# Mutating a minibinder against an ArsR-type protein

The target was a bacterial HTH arsR-type domain-containing protein.

Target sequence: MADFKKTDFIKVSNCLKAIAHPIRIQIIEHLRKKEMNVTELIKATKVKQANLSQHLSQLRGKEIVNTRKEGNIVFYSLKKHEVTEIIDLMRKYVCKSK

Starting binder sequence: GRRRRRLRDRRFRRAFREILRRLFRFFLHLDDRTTDDLVDAVVAIAERGDDGTIRRRARARGLDDDLLIALADAFDDFFEAYYRYYRY

Here is the predicted structure of the unmutated complex.
Amino acid sequence: MADFKKTDFIKVSNCLKAIAHPIRIQIIEHLRKKEMNVTELIKATKVKQANLSQHLSQLRGKEIVNTRKEGNIVFYSLKKHEVTEIIDLMRKYVCKSK
Amino acid sequence: GRRRRRLRDRRFRRAFREILRRLFRFFLHLDDRTTDDLVDAVVAIAERGDDGTIRRRARARGLDDDLLIALADAFDDFFEAYYRYYRY
Repeated sequence: MADFKKTDFIKVSNCLKAIAHPIRIQIIEHLRKKEMNVTELIKATKVKQANLSQHLSQLRGKEIVNTRKEGNIVFYSLKKHEVTEIIDLMRKYVCKSK
Repeated sequence: GRRRRRLRDRRFRRAFREILRRLFRFFLHLDDRTTDDLVDAVVAIAERGDDGTIRRRARARGLDDDLLIALADAFDDFFEAYYRYYRY
């Protein structure tokens, strides 16, 4: 029998919760293409900075995205690329249901 | 409710199972049979039609109902989030 821990199942649930918001899905879909700073993400998502920062903090706290600094500018990139496969599966269902 | 109607849709149920399989592989590294059993348990609870047999099989593997319910709820939230994202 395979060994697994309750904490590993909580990680699965937390991953789903972290991507369970339309703004956070938008952020991930942009970052899968390239690294982006906050200004670029504001333009791409049309979400105000304060709201966007809250969502970015949630993604960073769940280790879905990484940050790096270049001077005073913070750049975001995907860390947990597996989430794009999950989003792709959902997209196939939604697009094909039409 | 709404979740039960979606799970009657064969294409949605297949997507639901495939997504759970991928997540379990990413985080748990389980064999195929154990993965299938867990996916069956989550689907049964999400349908709210579990007759107790699937729940007993999950408990035999050390999983409690609260964990399975939380996972099904998290998936529902993801589906709703993606649906809203897609319509934008």

All structures and binding effects were predicted by computer, not measured.

1. Asp31Pro changed a binder loop residue with no steady target contact, and Ala81Ile a helical one resting on the target's Ala20 and His21. Following these mutations, predicted binding was greatly reduced from the start. No reliable complex emerged; isoleucine may have crowded the interface, or proline distorted the loop.

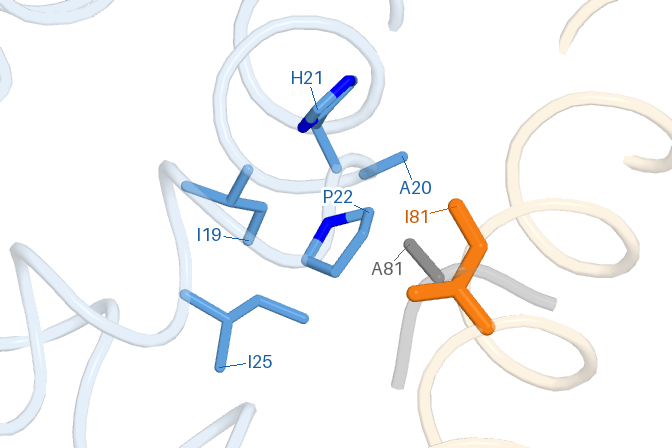
Ala81Ile near the target's Ala20 and His21, with the old side chain gray, the new one orange and target residues blue. Each close-up shows one of several predicted models, with close polar atoms joined by dashes; the text goes by what most predictions agree on, which may be fewer bonds.

2. Arg61Gln and Asp77Glu altered helical residues that touched the target's Met1 and grazed its Ala20, respectively. The mutant was predicted to bind about as strongly as the running best. Gln61 moved to target Phe4 and Glu77 stayed peripheral, apparently an even trade.

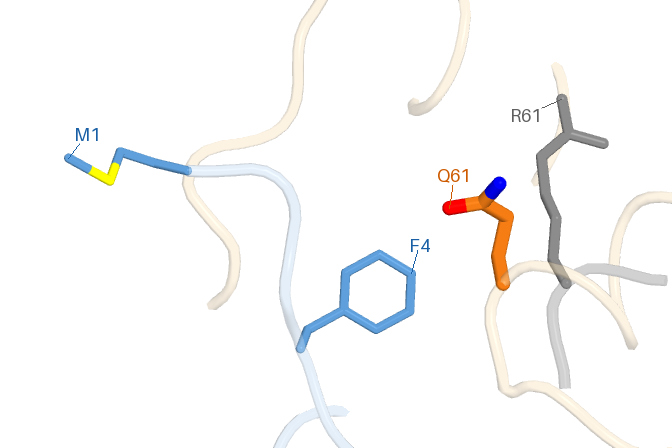
Arg61Gln beside the target's Met1 and Phe4.

3. Leu28His replaced a loop residue lying against the target's Asp8 and Phe9, while Arg61Glu reversed the charge beside its Met1. In the prediction, this mutant performed on par with the running best. Glu61 met target Phe4, and His28 hydrogen-bonded to target Asp8, perhaps offsetting its lost Phe9 contact.

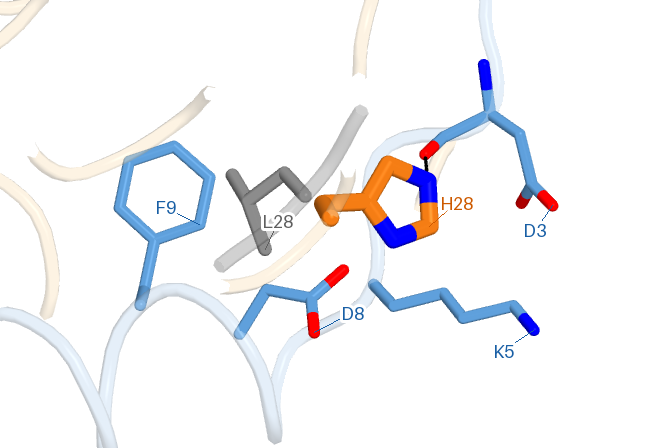
Leu28His beside the target's Asp8 and Phe9.

4. Ala15Leu and Glu18Ala changed helical residues that touched the target's Tyr93 and grazed its Leu89; Leu28Ile and Arg61Ala changed those by its Asp8, Phe9 and Met1. Predicted affinity stood above that of the running best, and all four were carried forward. Leu15 spanned target Leu89, Met90 and Tyr93, Ile28 met Phe4 and Asp8, and both alanines made only glancing contact. Leucine plausibly covered more hydrophobic surface, though no mutation was tested alone.

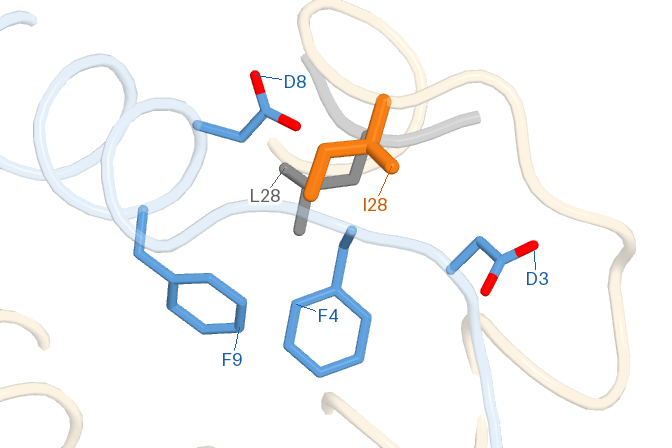
Leu28Ile near the target's Phe4, Asp8 and Phe9.

5. Arg11Gln, Phe12Val and Leu15Met altered residues around the target's Tyr93, and Tyr83Arg one against its Met90 and Val94. Here, modelled binding got worse. Gln11 lost the hydrogen bond to Tyr93's backbone, Val12 only brushed that residue, Met15 lost target Leu89, and Arg83 had no stable partner. Together, these losses probably loosened the patch.

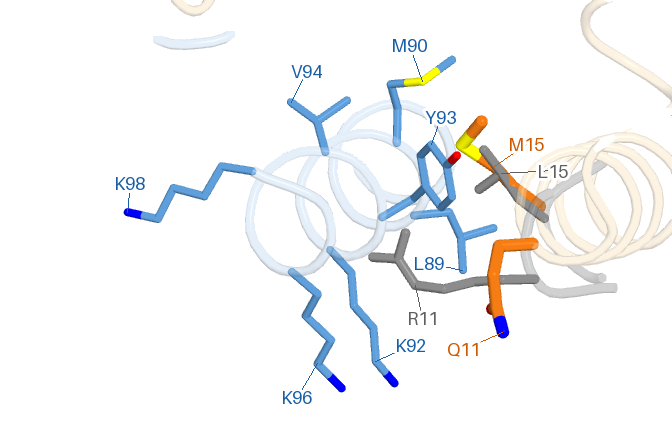
Arg11Gln and Leu15Met around the target's Leu89, Met90 and Tyr93.

6. Ala61Val enlarged a residue skimming the target's Met1 and Phe4, and Leu63Val shortened a loop residue against its Phe4 and Phe9. Afterward, predicted binding was essentially unaltered. Val63 kept both aromatic partners and Val61 remained marginal, which may explain the tolerance.

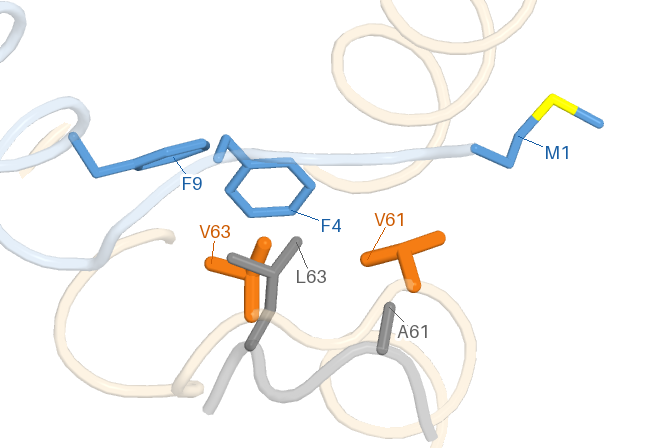
Leu63Val and Ala61Val near the target's Met1, Phe4 and Phe9.

7. Leu15Lys put a charge where leucine met the target's Leu89, Met90 and Tyr93, and Phe24Leu removed a ring from beside its Phe9 and Val12. The mutant was predicted to bind far less strongly than the running best. Lys15 retained only Tyr93, Leu24 scarcely reached Phe9, and binder Arg11 lost its hydrogen bond. Two hydrophobic patches seem to have suffered at once.

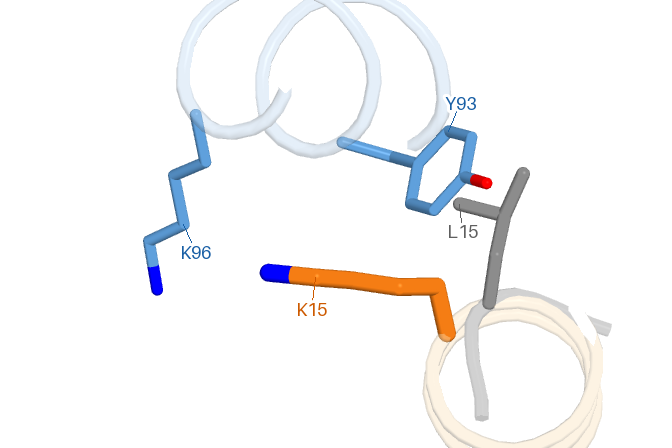
Leu15Lys near the target's Tyr93 and Lys96, with the old binder overlaid on the new pose.

8. Phe24Tyr added a hydroxyl by the target's Phe9 and Val12. Along the binder's last helix, Ala74Ile changed a residue against target Leu16 and Lys17, Arg84Val one against Pro22, and Tyr85Phe one against Pro22, Ile25 and Gln26. Computationally, the mutant performed worse than the running best. The binder shifted, taking Ile74 to target Phe9 and Val12, and Phe85 toward Ile87 and Met90. Extra bulk at position 74 may have forced a poorer fit.

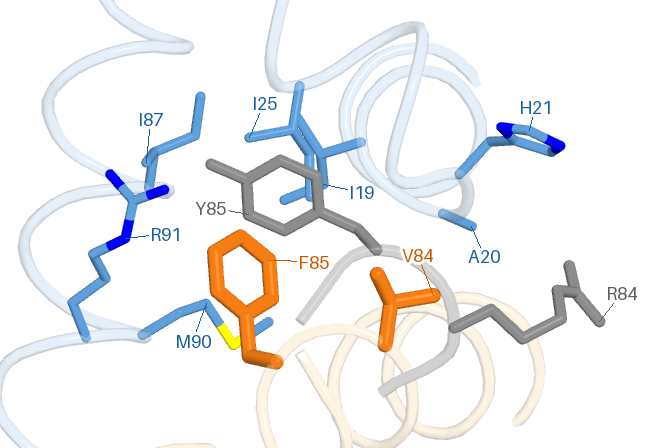
Tyr85Phe and Arg84Val near the target's His21, Ile25 and Met90, with the old binder overlaid on the new pose.

9. Phe26Met replaced a helical residue against the target's Lys80 and Glu82, and Leu38Tyr one touching its Phe4. Expected affinity rose above that of the running best, and both were kept. Met26 lay against target Glu82 and Val83. Tyr38 contacted target Phe4, Asp8 and Phe9, and hydrogen-bonded to Asp8 and the Lys5 backbone. Tyrosine likely suited this mixed surface by offering both a ring and a hydroxyl, though Met26 may have contributed.

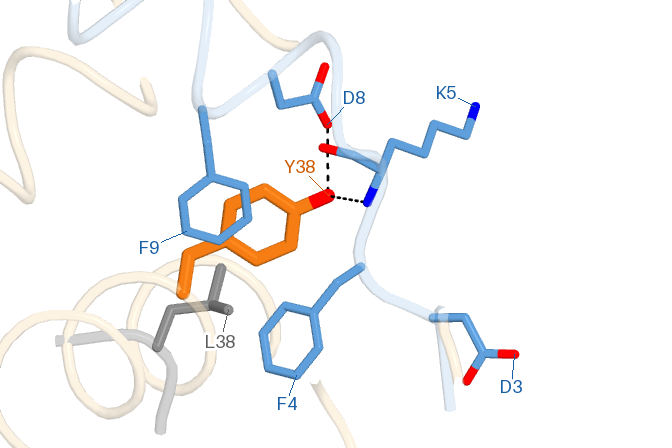
Leu38Tyr among the target's Phe4, Lys5, Asp8 and Phe9.

10. Tyr38Leu and Ile54Val shrank residues touching the target's Phe4, alongside Phe24Tyr by its Phe9 and Val12, and Met26Leu by its Glu82 and Val83. This time, predicted binding got much worse. Leu38 kept only Phe9, Val54 disengaged, Tyr24 lost Phe9 and Leu26 lost Val83. Losing Tyr38's hydrogen bonds and much of the packing around Phe4 was a likely cause.

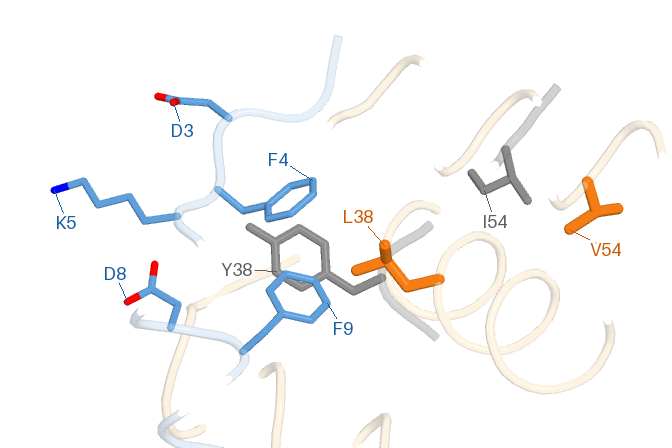
Tyr38Leu and Ile54Val near the target's Phe4, Asp8 and Phe9.

11. Ile28Leu and Asp37Glu changed residues on the target's Asp8 and Phe4. Tyr82Thr removed a ring spanning its Ile25, Met90, Arg91 and Val94, and Arg84Asn shortened a neighbor of its Pro22. Following these mutations, computed binding was reduced. Leu28 and Glu37 kept their partners, but Thr82 lost Ile25 and Asn84 lost Pro22, suggesting that the shorter side chains lacked reach.

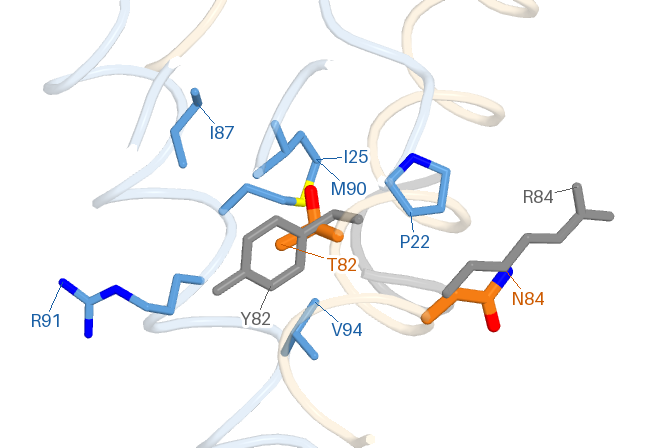
Tyr82Thr and Arg84Asn near the target's Pro22, Ile25 and Met90.

12. Arg14Glu and Tyr88Asn changed a helical residue and the binder's last residue, neither steadily touching the target. The mutant was expected to bind about as strongly as the running best. Neither replacement engaged the target, probably leaving little to change.

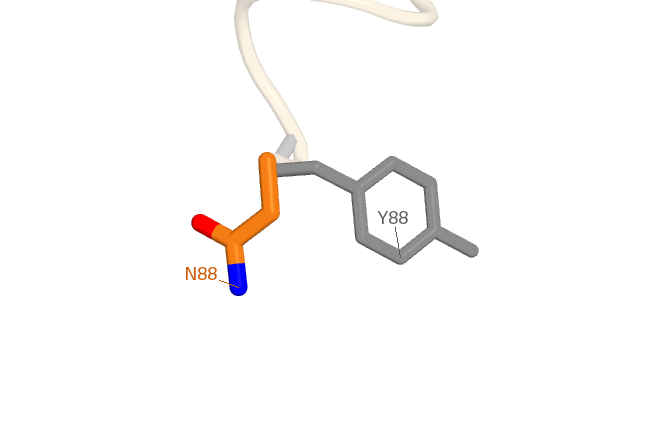
Tyr88Asn, with no target residue close enough to draw.

13. Phe79Tyr added a hydroxyl to a ring against the target's Met90 and Tyr93, while Tyr83Gln removed a ring from its Val94. The modelled mutant performed on par with the running best. Tyr79 preserved both contacts and Gln83 merely brushed Val94, suggesting that the ring at 83 was dispensable.

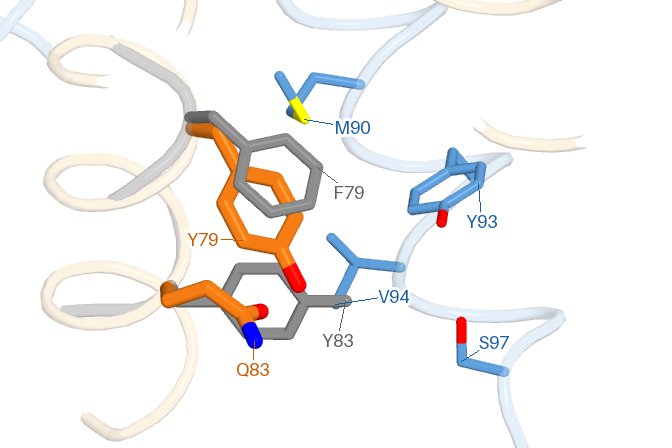
Phe79Tyr and Tyr83Gln by the target's Met90, Tyr93 and Val94.

14. Leu15Lys and Tyr38Glu put charges at positions facing the target's Met90 and Asp8 patches. Leu67Trp enlarged a residue on its Lys6, Phe9 and Ile10, and Leu71Ala trimmed one on its Phe9, Val12 and Ser13. Predicted affinity stood far below that of the running best. With no dependable complex, explanations remain guesses: buried charge, repulsion from Asp8 or disrupted packing around Phe9.

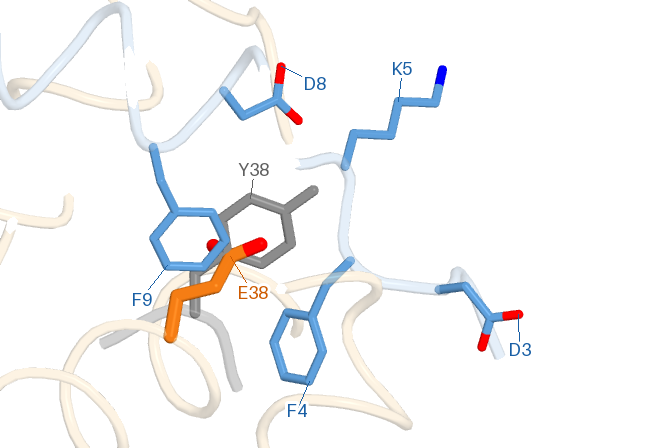
Tyr38Glu near the target's Phe4, Asp8 and Phe9, with the mutant overlaid on the earlier pose.

15. Arg11Ile, Leu15Gln and Phe79Arg replaced residues touching the target's Tyr93, and Val42Ala one touching its Phe9. Here, predicted binding stayed about where it was. Ile11 disengaged, Gln15 kept only target Tyr93, Arg79 kept only Met90, and Ala42 hardly reached Phe9. These thinner contacts did not explain the result.

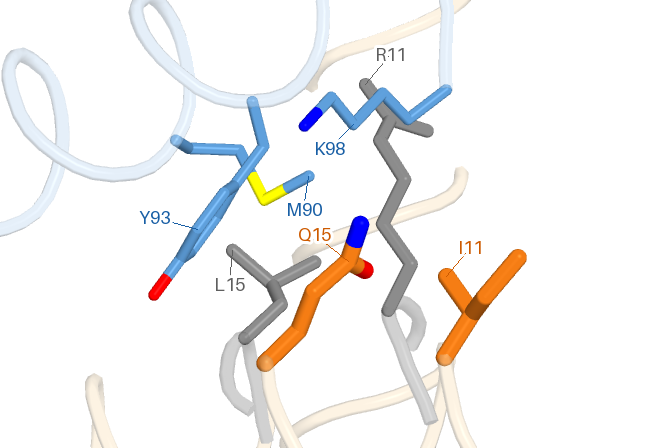
Arg11Ile and Leu15Gln near the target's Met90 and Tyr93, with the old binder overlaid on the new pose.

16. Asp37Asn removed a charge beside the target's Phe4, and Leu63Ile reshaped a residue against its Phe4, Lys6 and Phe9. Following this pair, computed binding was practically unaltered. Asn37 only grazed Phe4, but Ile63 retained both rings and binder Asp64 gained a salt bridge to Lys6, perhaps balancing the losses.

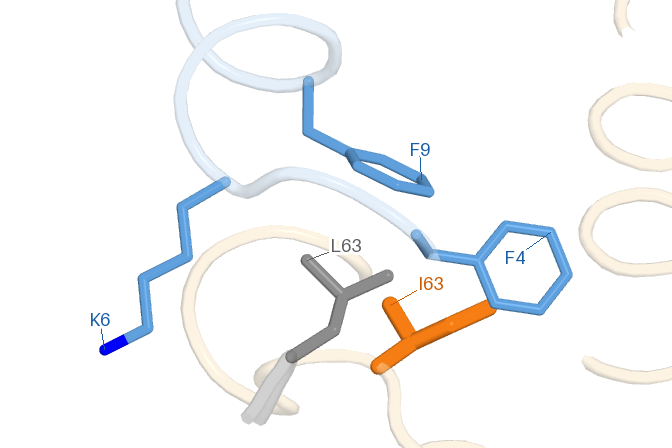
Leu63Ile beside the target's Phe4, Lys6 and Phe9.

The best design overall was mutant 9, carrying Ala15Leu, Glu18Ala, Phe26Met, Leu28Ile, Leu38Tyr and Arg61Ala. It was predicted to bind far better than the start, through a confidently modelled interface.

Final binder sequence: GRRRRRLRDRRFRRLFRAILRRLFRMFIHLDDRTTDDYVDAVVAIAERGDDGTIRRRARAAGLDDDLLIALADAFDDFFEAYYRYYRY

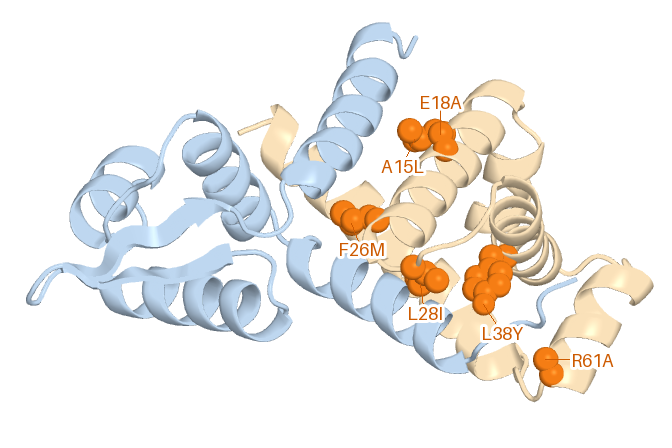
The final complex, with the target pale blue, the binder pale orange and side chains that differ from the start as orange spheres.

The predictions favor a binder that surrounds the target's Phe4 and Phe9 with hydrophobic side chains, including binder Phe24, Ile54, Leu67 and Leu71, while Tyr38 adds hydrogen bonds. They also favor Leu15 against target Leu89, Met90 and Tyr93, although glutamine was tolerated there in one combination. On the binder's last helix, the preferred pattern is small alanines at 74 and 81, tyrosines at 82 and 85, and a long arginine at 84. Binder Ile19, Leu23 and Phe78 supplied further hydrophobic contact, and Arg22 a salt bridge to target Glu85, but these were never varied.

The predictions argue against lysine at binder position 15, replacing Phe24 or Tyr38, adding bulk at 74 or 81, and shortening 82 and 84. Every mutant combined several mutations, so each of these preferences remains an inference.